Antibody changes at the surface of a DUF1059 protein

The antibody Fv studied here covers a largely helical, acidic surface of a DUF1059 domain-containing protein from Haloferacales, along with an adjoining loop.

Target sequence: MDRNIVYIGDCLYECGFSVSVGNEDQAVEQLCEHHWDTHRLAIDPLDVSQFLQRRSYHGGRRSTNVSSKGLLS

Starting design: VH: EVKLVESGEGLVKPGGSLKLSCAASGFTFKYAEMSWVRQTPEKRLDWVAYISLIGSKTYYADTVKGRFTISRDNARNTLYLQMSSLKSEDTAMYYCTRDIPVNERDLTDVWGTGTTVTVSS VL: DIVMTQSQKFMSTSVGDRVSVTCKASQNINNFLAWYQQKSGQSPKVVIYSASNRYSGVPDRFTGSGSGTDFTLTISNVQSEDLAEYFCHQNYTRPTTFGGGTKLEIK

All structures and outcomes are computed, and none has been confirmed by experiment. H: and L: mark the antibody's heavy and light chains, each numbered sequentially, and unprefixed residues belong to the target. Each step is compared with the working design, the best so far.

Step 1 is H:p.Tyr50Arg + H:p.Gly55Arg, in CDR-H2. The tyrosine hydrogen-bonds to Glu33, and the glycine backbone to Glu29. Computed binding goes down sharply, and no reliable pose emerges. Arginine complements these acids in charge, but perhaps its bulk does not fit.

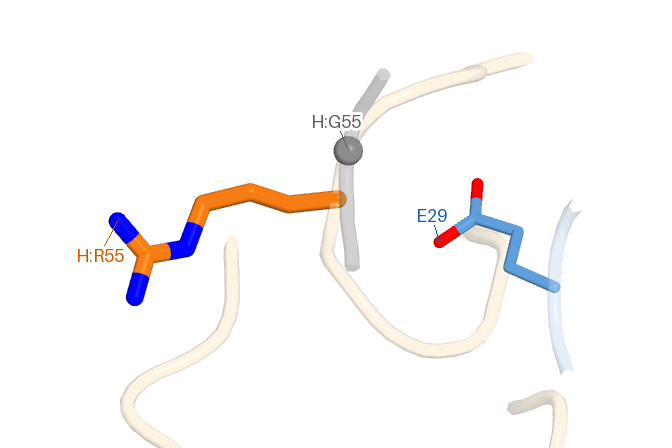
H:p.Gly55Arg beside Glu29, with the old residue gray, the new one orange and target residues blue. In every panel, a dashed line is a polar contact in that particular model; a bond that most other predictions lack is treated as absent in the text.

Step 2 tries H:p.Ile54Asn + H:p.Lys57Asn. The isoleucine rests against Asp25, Gln26 and Glu29, while the lysine touches Glu33 and forms a salt bridge with Asp37. Predicted affinity decreases greatly, leaving the antibody's placement uncertain. Losing nonpolar packing and a positive charge together may explain this.

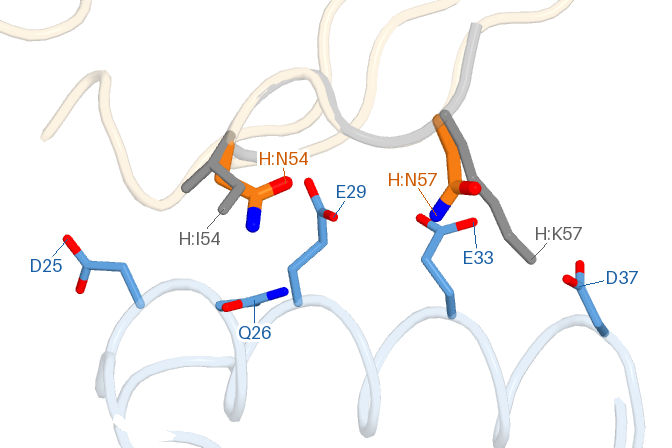
H:p.Ile54Asn + H:p.Lys57Asn overlaid on the earlier pose, near Asp25, Gln26, Glu29, Glu33 and Asp37.

Step 3, H:p.Ile54Val + L:p.Phe32Ile, shortens the same isoleucine and replaces a CDR-L1 ring lying against Trp36 and Arg40. The pair is computed to be unfavorable. Valine retains the isoleucine's contacts, but L:Ile32 only grazes Trp36, and H:Asp106 loses its packing there. Poorer coverage of the tryptophan is a plausible cause.

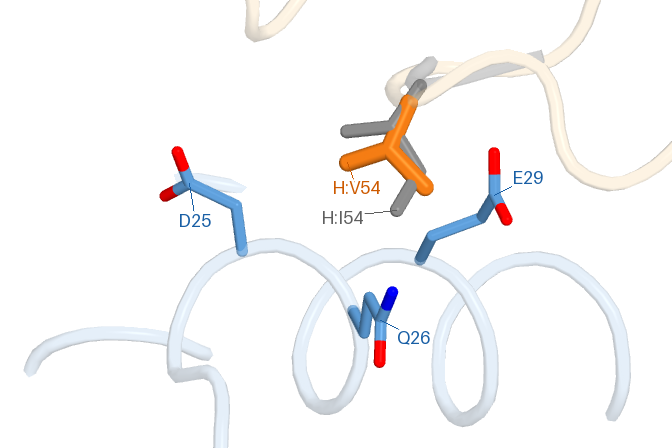
H:p.Ile54Val beside Asp25, Gln26 and Glu29.

Step 4 makes H:p.Lys30Pro + H:p.Ser56Lys. The CDR-H1 lysine forms a salt bridge with Asp25, and the serine hydrogen-bonds to Glu29 through both backbone and side chain. The modelled interaction gets much weaker, with no dependable pose. Proline cannot make the salt bridge, and lysine probably cannot mimic serine's short reach.

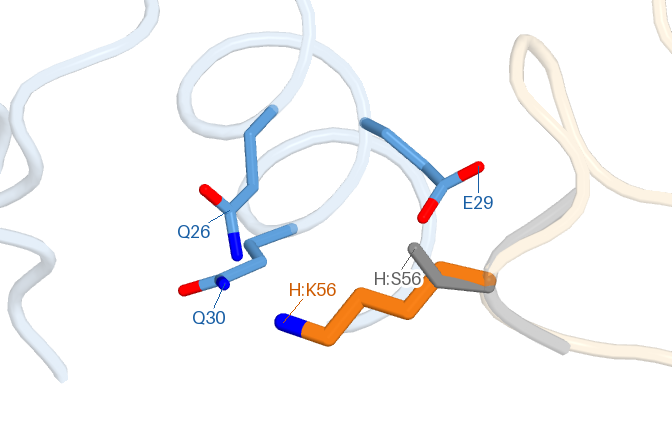
H:p.Ser56Lys overlaid on the earlier pose, near Gln26, Glu29 and Gln30.

In step 5, H:p.Lys30Glu + H:p.Asp106Glu reverses the charge facing Asp25 and lengthens the CDR-H3 acid against Trp36. This is predicted to be very harmful. The new contacts are uncertain, though repulsion from Asp25 could contribute.

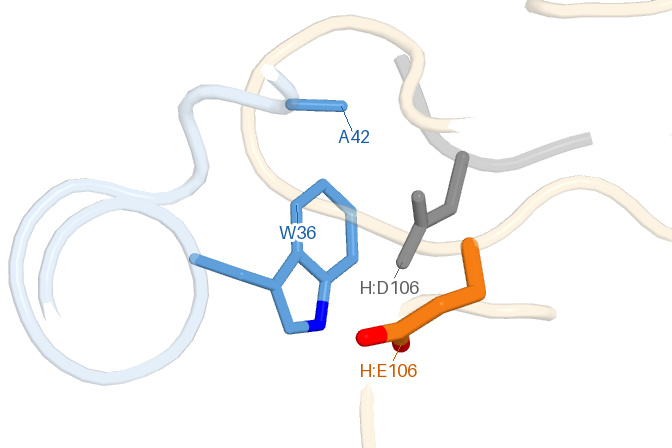
H:p.Asp106Glu overlaid on the earlier pose, near Trp36 and Ala42.

Step 6 is H:p.Ser52Asn + H:p.Arg105Tyr. The serine nestles against Glu29 and Glu33, hydrogen-bonding to the former, while the arginine just brushes Trp36, Arg40 and Ala42. Computed binding goes far down, and the complex has no trustworthy arrangement. The serine's niche may be too small for asparagine, although the tyrosine could also matter.

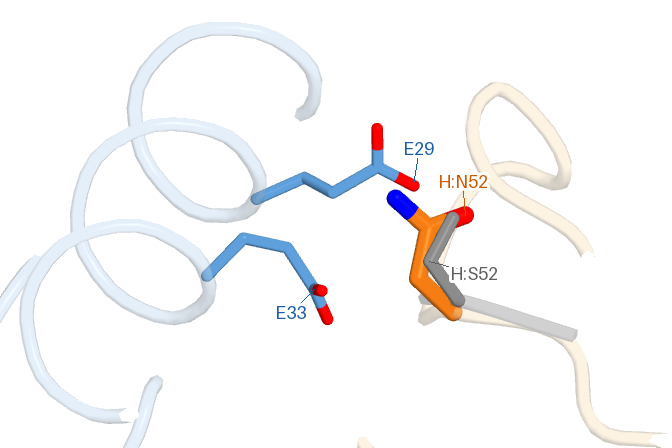
H:p.Ser52Asn overlaid on the earlier pose, near Glu29 and Glu33.

Step 7, H:p.Lys30Arg + H:p.Asp106Val, returns to the residues facing Asp25 and Trp36. It is predicted to be harmless but offers no clear gain, so the starting design remains the working design. Arginine preserves the salt bridge, valine touches Trp36, and H:Pro101 gains contact with Pro45. The replacements apparently do much the same jobs as the originals.

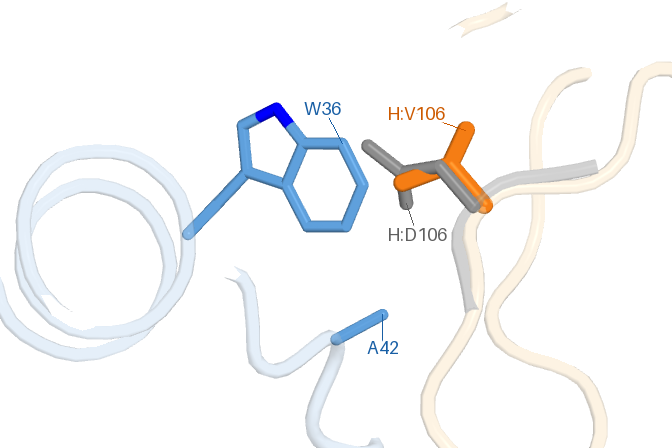
H:p.Asp106Val beside Trp36 and Ala42.

Step 8 introduces H:p.Tyr31Ser + L:p.Tyr92Leu. The heavy-chain ring covers Pro45 and Leu46, and the CDR-L3 tyrosine makes a backbone hydrogen bond to Arg40. Predicted affinity decreases steeply, and the pose becomes unreliable. Serine is probably too small to cover that hydrophobic patch, but its effect is not isolated.

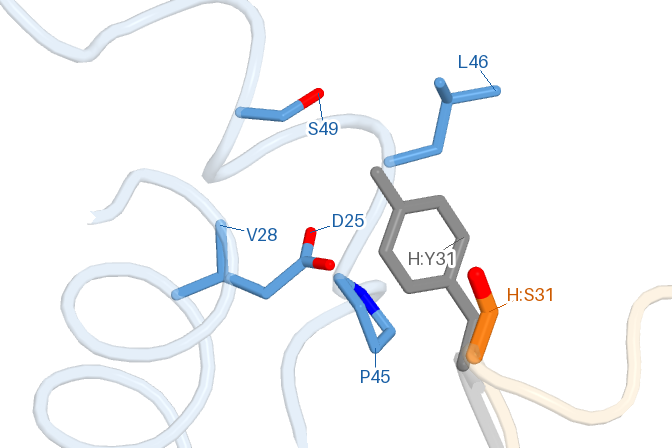
H:p.Tyr31Ser overlaid on the earlier pose, near Asp25, Val28, Pro45 and Leu46.

Step 9 tries H:p.Ile54Leu + H:p.Asp106Tyr. The isoleucine lies across Asp25, Gln26 and Glu29, and the aspartate against Trp36. The modelled interaction gets stronger, and both changes enter the working design. Leucine keeps the existing contacts, while tyrosine reaches Ala42 as well as Trp36. Since the valine variant brought no gain, the ring's reach may matter more than removal of the charge.

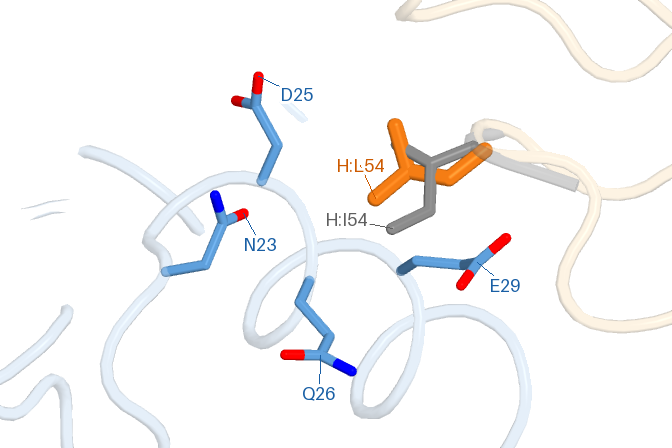
H:p.Ile54Leu beside Asn23, Asp25, Gln26 and Glu29.

Step 10 is H:p.Glu104Ser + L:p.Tyr92Asp. The glutamate touches Leu41 and bonds backbone to backbone with Ala42. The tyrosine now leans on Arg40 besides making its backbone bond. Computed binding goes up, and the pair is kept.

Both backbone bonds survive, and L:Asp92 adds a salt bridge with Arg40. H:Tyr59 gains a hydrogen bond to Asp37, and H:Arg105 settles against Trp36 and bonds to the Arg40 backbone. These gains seem to outweigh the lost Leu41 contact and the withdrawal of L:Phe32 from Trp36 and Arg40.

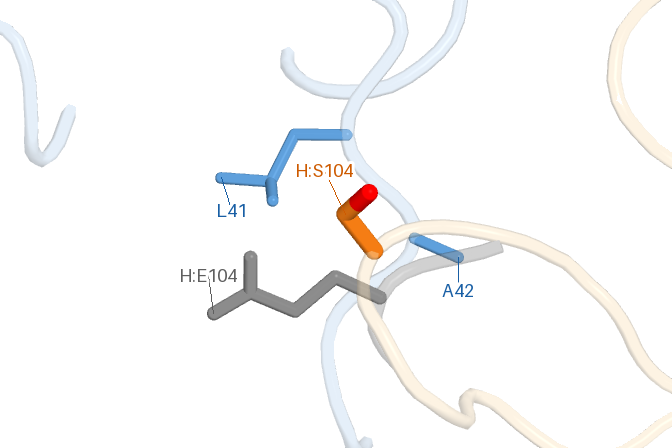
H:p.Glu104Ser beside Leu41 and Ala42.

Step 11, H:p.Leu54Ser + H:p.Pro101Gly, replaces the leucine over Asp25, Gln26 and Glu29 and the proline along Ala42, Ile43 and Asp44. It is computed to be strongly unfavorable and yields no convincing pose. Both changes remove packing surface, and glycine may also loosen CDR-H3.

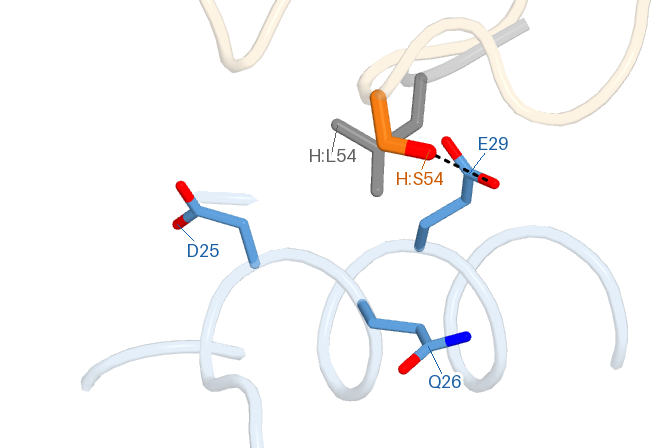
H:p.Leu54Ser beside Asp25, Gln26 and Glu29.

Step 12 makes H:p.Arg105Leu + L:p.Arg94Val. Both arginines contact Trp36, and H:Arg105 bonds to the backbone of Arg40 despite their like charges. Predicted affinity decreases substantially. Leucine still meets Trp36 but lacks the hydrogen bond, and valine makes no lasting contact. H:Ser52 also loses packing and H:Gly55 its bond to Glu29, suggesting that the disturbance spreads across the interface.

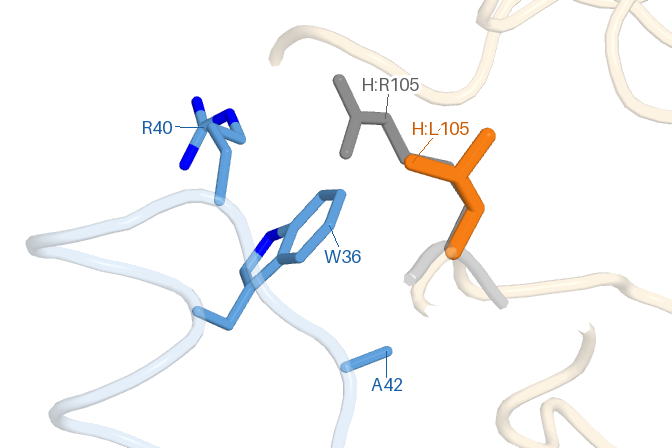
H:p.Arg105Leu beside Trp36, Arg40 and Ala42.

Step 13 introduces H:p.Tyr31Arg + L:p.Pro95Val. The tyrosine covers Pro45 and Leu46, whereas the light-chain proline has no stable target contact. The pair is predicted to be helpful and is carried forward. Arginine still covers the patch, reaches Val28 and forms a salt bridge with Asp25. Elsewhere, H:Leu53 gains Val28 but loses its backbone bond to Glu29, and H:Arg105 rests against Arg40. Arginine's nonpolar stem and charged tip probably suit this mixed surface, though L:Val95, still without steady contact, could act indirectly.

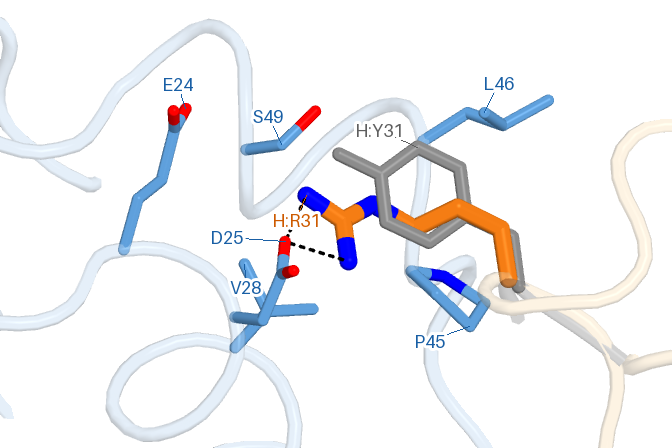
H:p.Tyr31Arg beside Asp25, Val28, Pro45 and Leu46.

In step 14, H:p.Arg31Tyr + H:p.Leu53Tyr exchanges that Asp25-bridging arginine and a leucine touching Val28, Glu29 and Pro45. The modelled interaction gets far weaker. H:Tyr31 gives up Val28 and trades the salt bridge for a hydrogen bond, while H:Tyr53 keeps its neighbors and bonds to the Glu29 backbone. These contacts do not readily explain so large a loss.

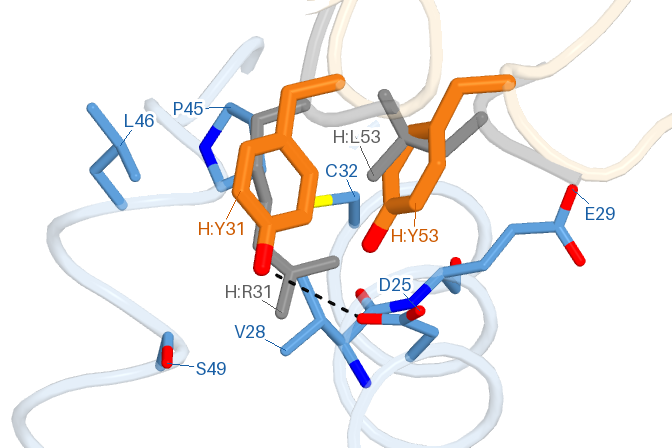
H:p.Arg31Tyr + H:p.Leu53Tyr beside Asp25, Val28, Glu29, Pro45 and Leu46.

Step 15 is H:p.Arg31Asn + H:p.Leu54Ser. The arginine spans Asp25 and the hydrophobic patch, and the leucine covers Asp25, Gln26 and Glu29. Computed binding goes down markedly, with no well-defined pose. Short, neutral side chains likely supply neither the reach nor the charge.

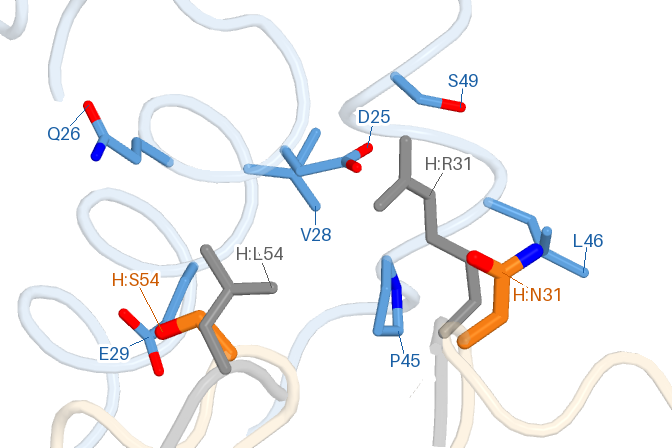
H:p.Arg31Asn + H:p.Leu54Ser overlaid on the earlier pose, near Asp25, Gln26, Glu29, Pro45 and Leu46.

Step 16 tries H:p.Leu54Gly + H:p.Gly55Pro, where both backbones bond to Glu29 and the leucine covers the helix. This is predicted to be highly harmful. H:Gly54 keeps only its backbone bond, and proline, lacking an amide hydrogen, scarcely meets Glu29. H:Tyr50 loses its bond to Glu33, and H:Ser52 its packing against Glu29. New contacts from H:Arg31 to Asp25 and H:Ser56 to Glu33 apparently cannot compensate.

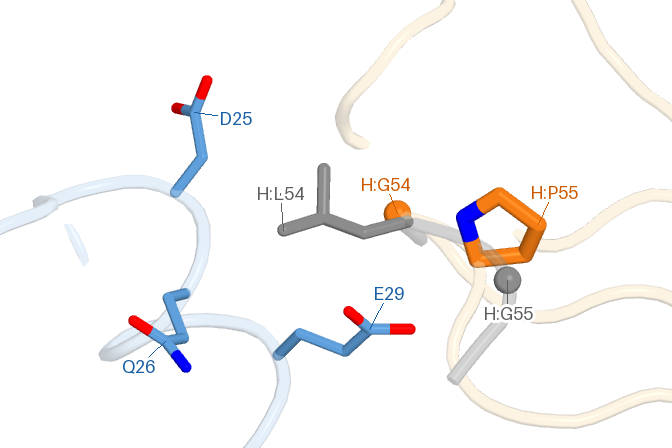
H:p.Leu54Gly + H:p.Gly55Pro beside Asp25, Gln26 and Glu29.

The best design overall comes from step 13 and carries H:p.Tyr31Arg + H:p.Ile54Leu + H:p.Glu104Ser + H:p.Asp106Tyr + L:p.Tyr92Asp + L:p.Pro95Val. Its interface is confidently modelled, and predicted affinity increases greatly over the start.

Final design: VH: EVKLVESGEGLVKPGGSLKLSCAASGFTFKRAEMSWVRQTPEKRLDWVAYISLLGSKTYYADTVKGRFTISRDNARNTLYLQMSSLKSEDTAMYYCTRDIPVNSRYLTDVWGTGTTVTVSS VL: DIVMTQSQKFMSTSVGDRVSVTCKASQNINNFLAWYQQKSGQSPKVVIYSASNRYSGVPDRFTGSGSGTDFTLTISNVQSEDLAEYFCHQNDTRVTTFGGGTKLEIK

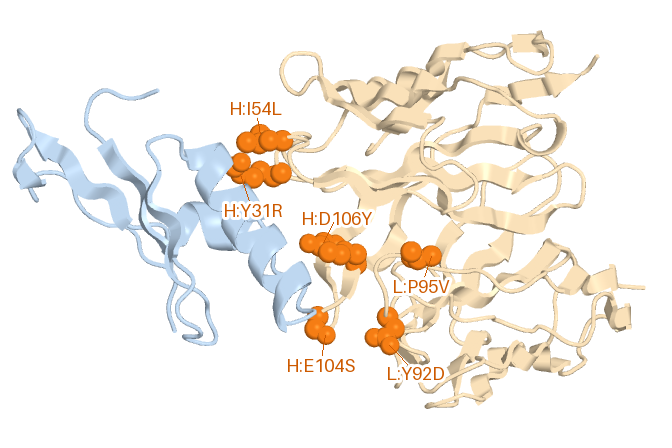
The whole final complex, with the target pale blue, the antibody pale orange and side chains that differ from the start as orange spheres.

Because the changes come in pairs, preferences at single positions are inferences. The predictions favor a CDR-H2 that cradles Glu29 with small residues (H:Ser52, H:Gly55, H:Ser56) and aliphatic packing (H:Leu53, H:Leu54), flanked by hydrogen bonds from H:Tyr50 and H:Tyr59. They favor positive side chains facing the acids: H:Lys30 and H:Arg31 at Asp25, with the arginine also covering Pro45 and Leu46, and H:Lys57 and L:Arg94 near Glu33 and Asp37. Around Trp36 and the loop, they favor packing by H:Pro101 and aromatic H:Tyr106, hydrogen bonds to the target backbone from H:Ser104 and H:Arg105, and acidic L:Asp92 opposite Arg40. They argue against enlarging the small CDR-H2 residues, shrinking heavy-chain positions 31 or 54, placing an acid opposite Asp25, or stripping away the arginines beside Trp36.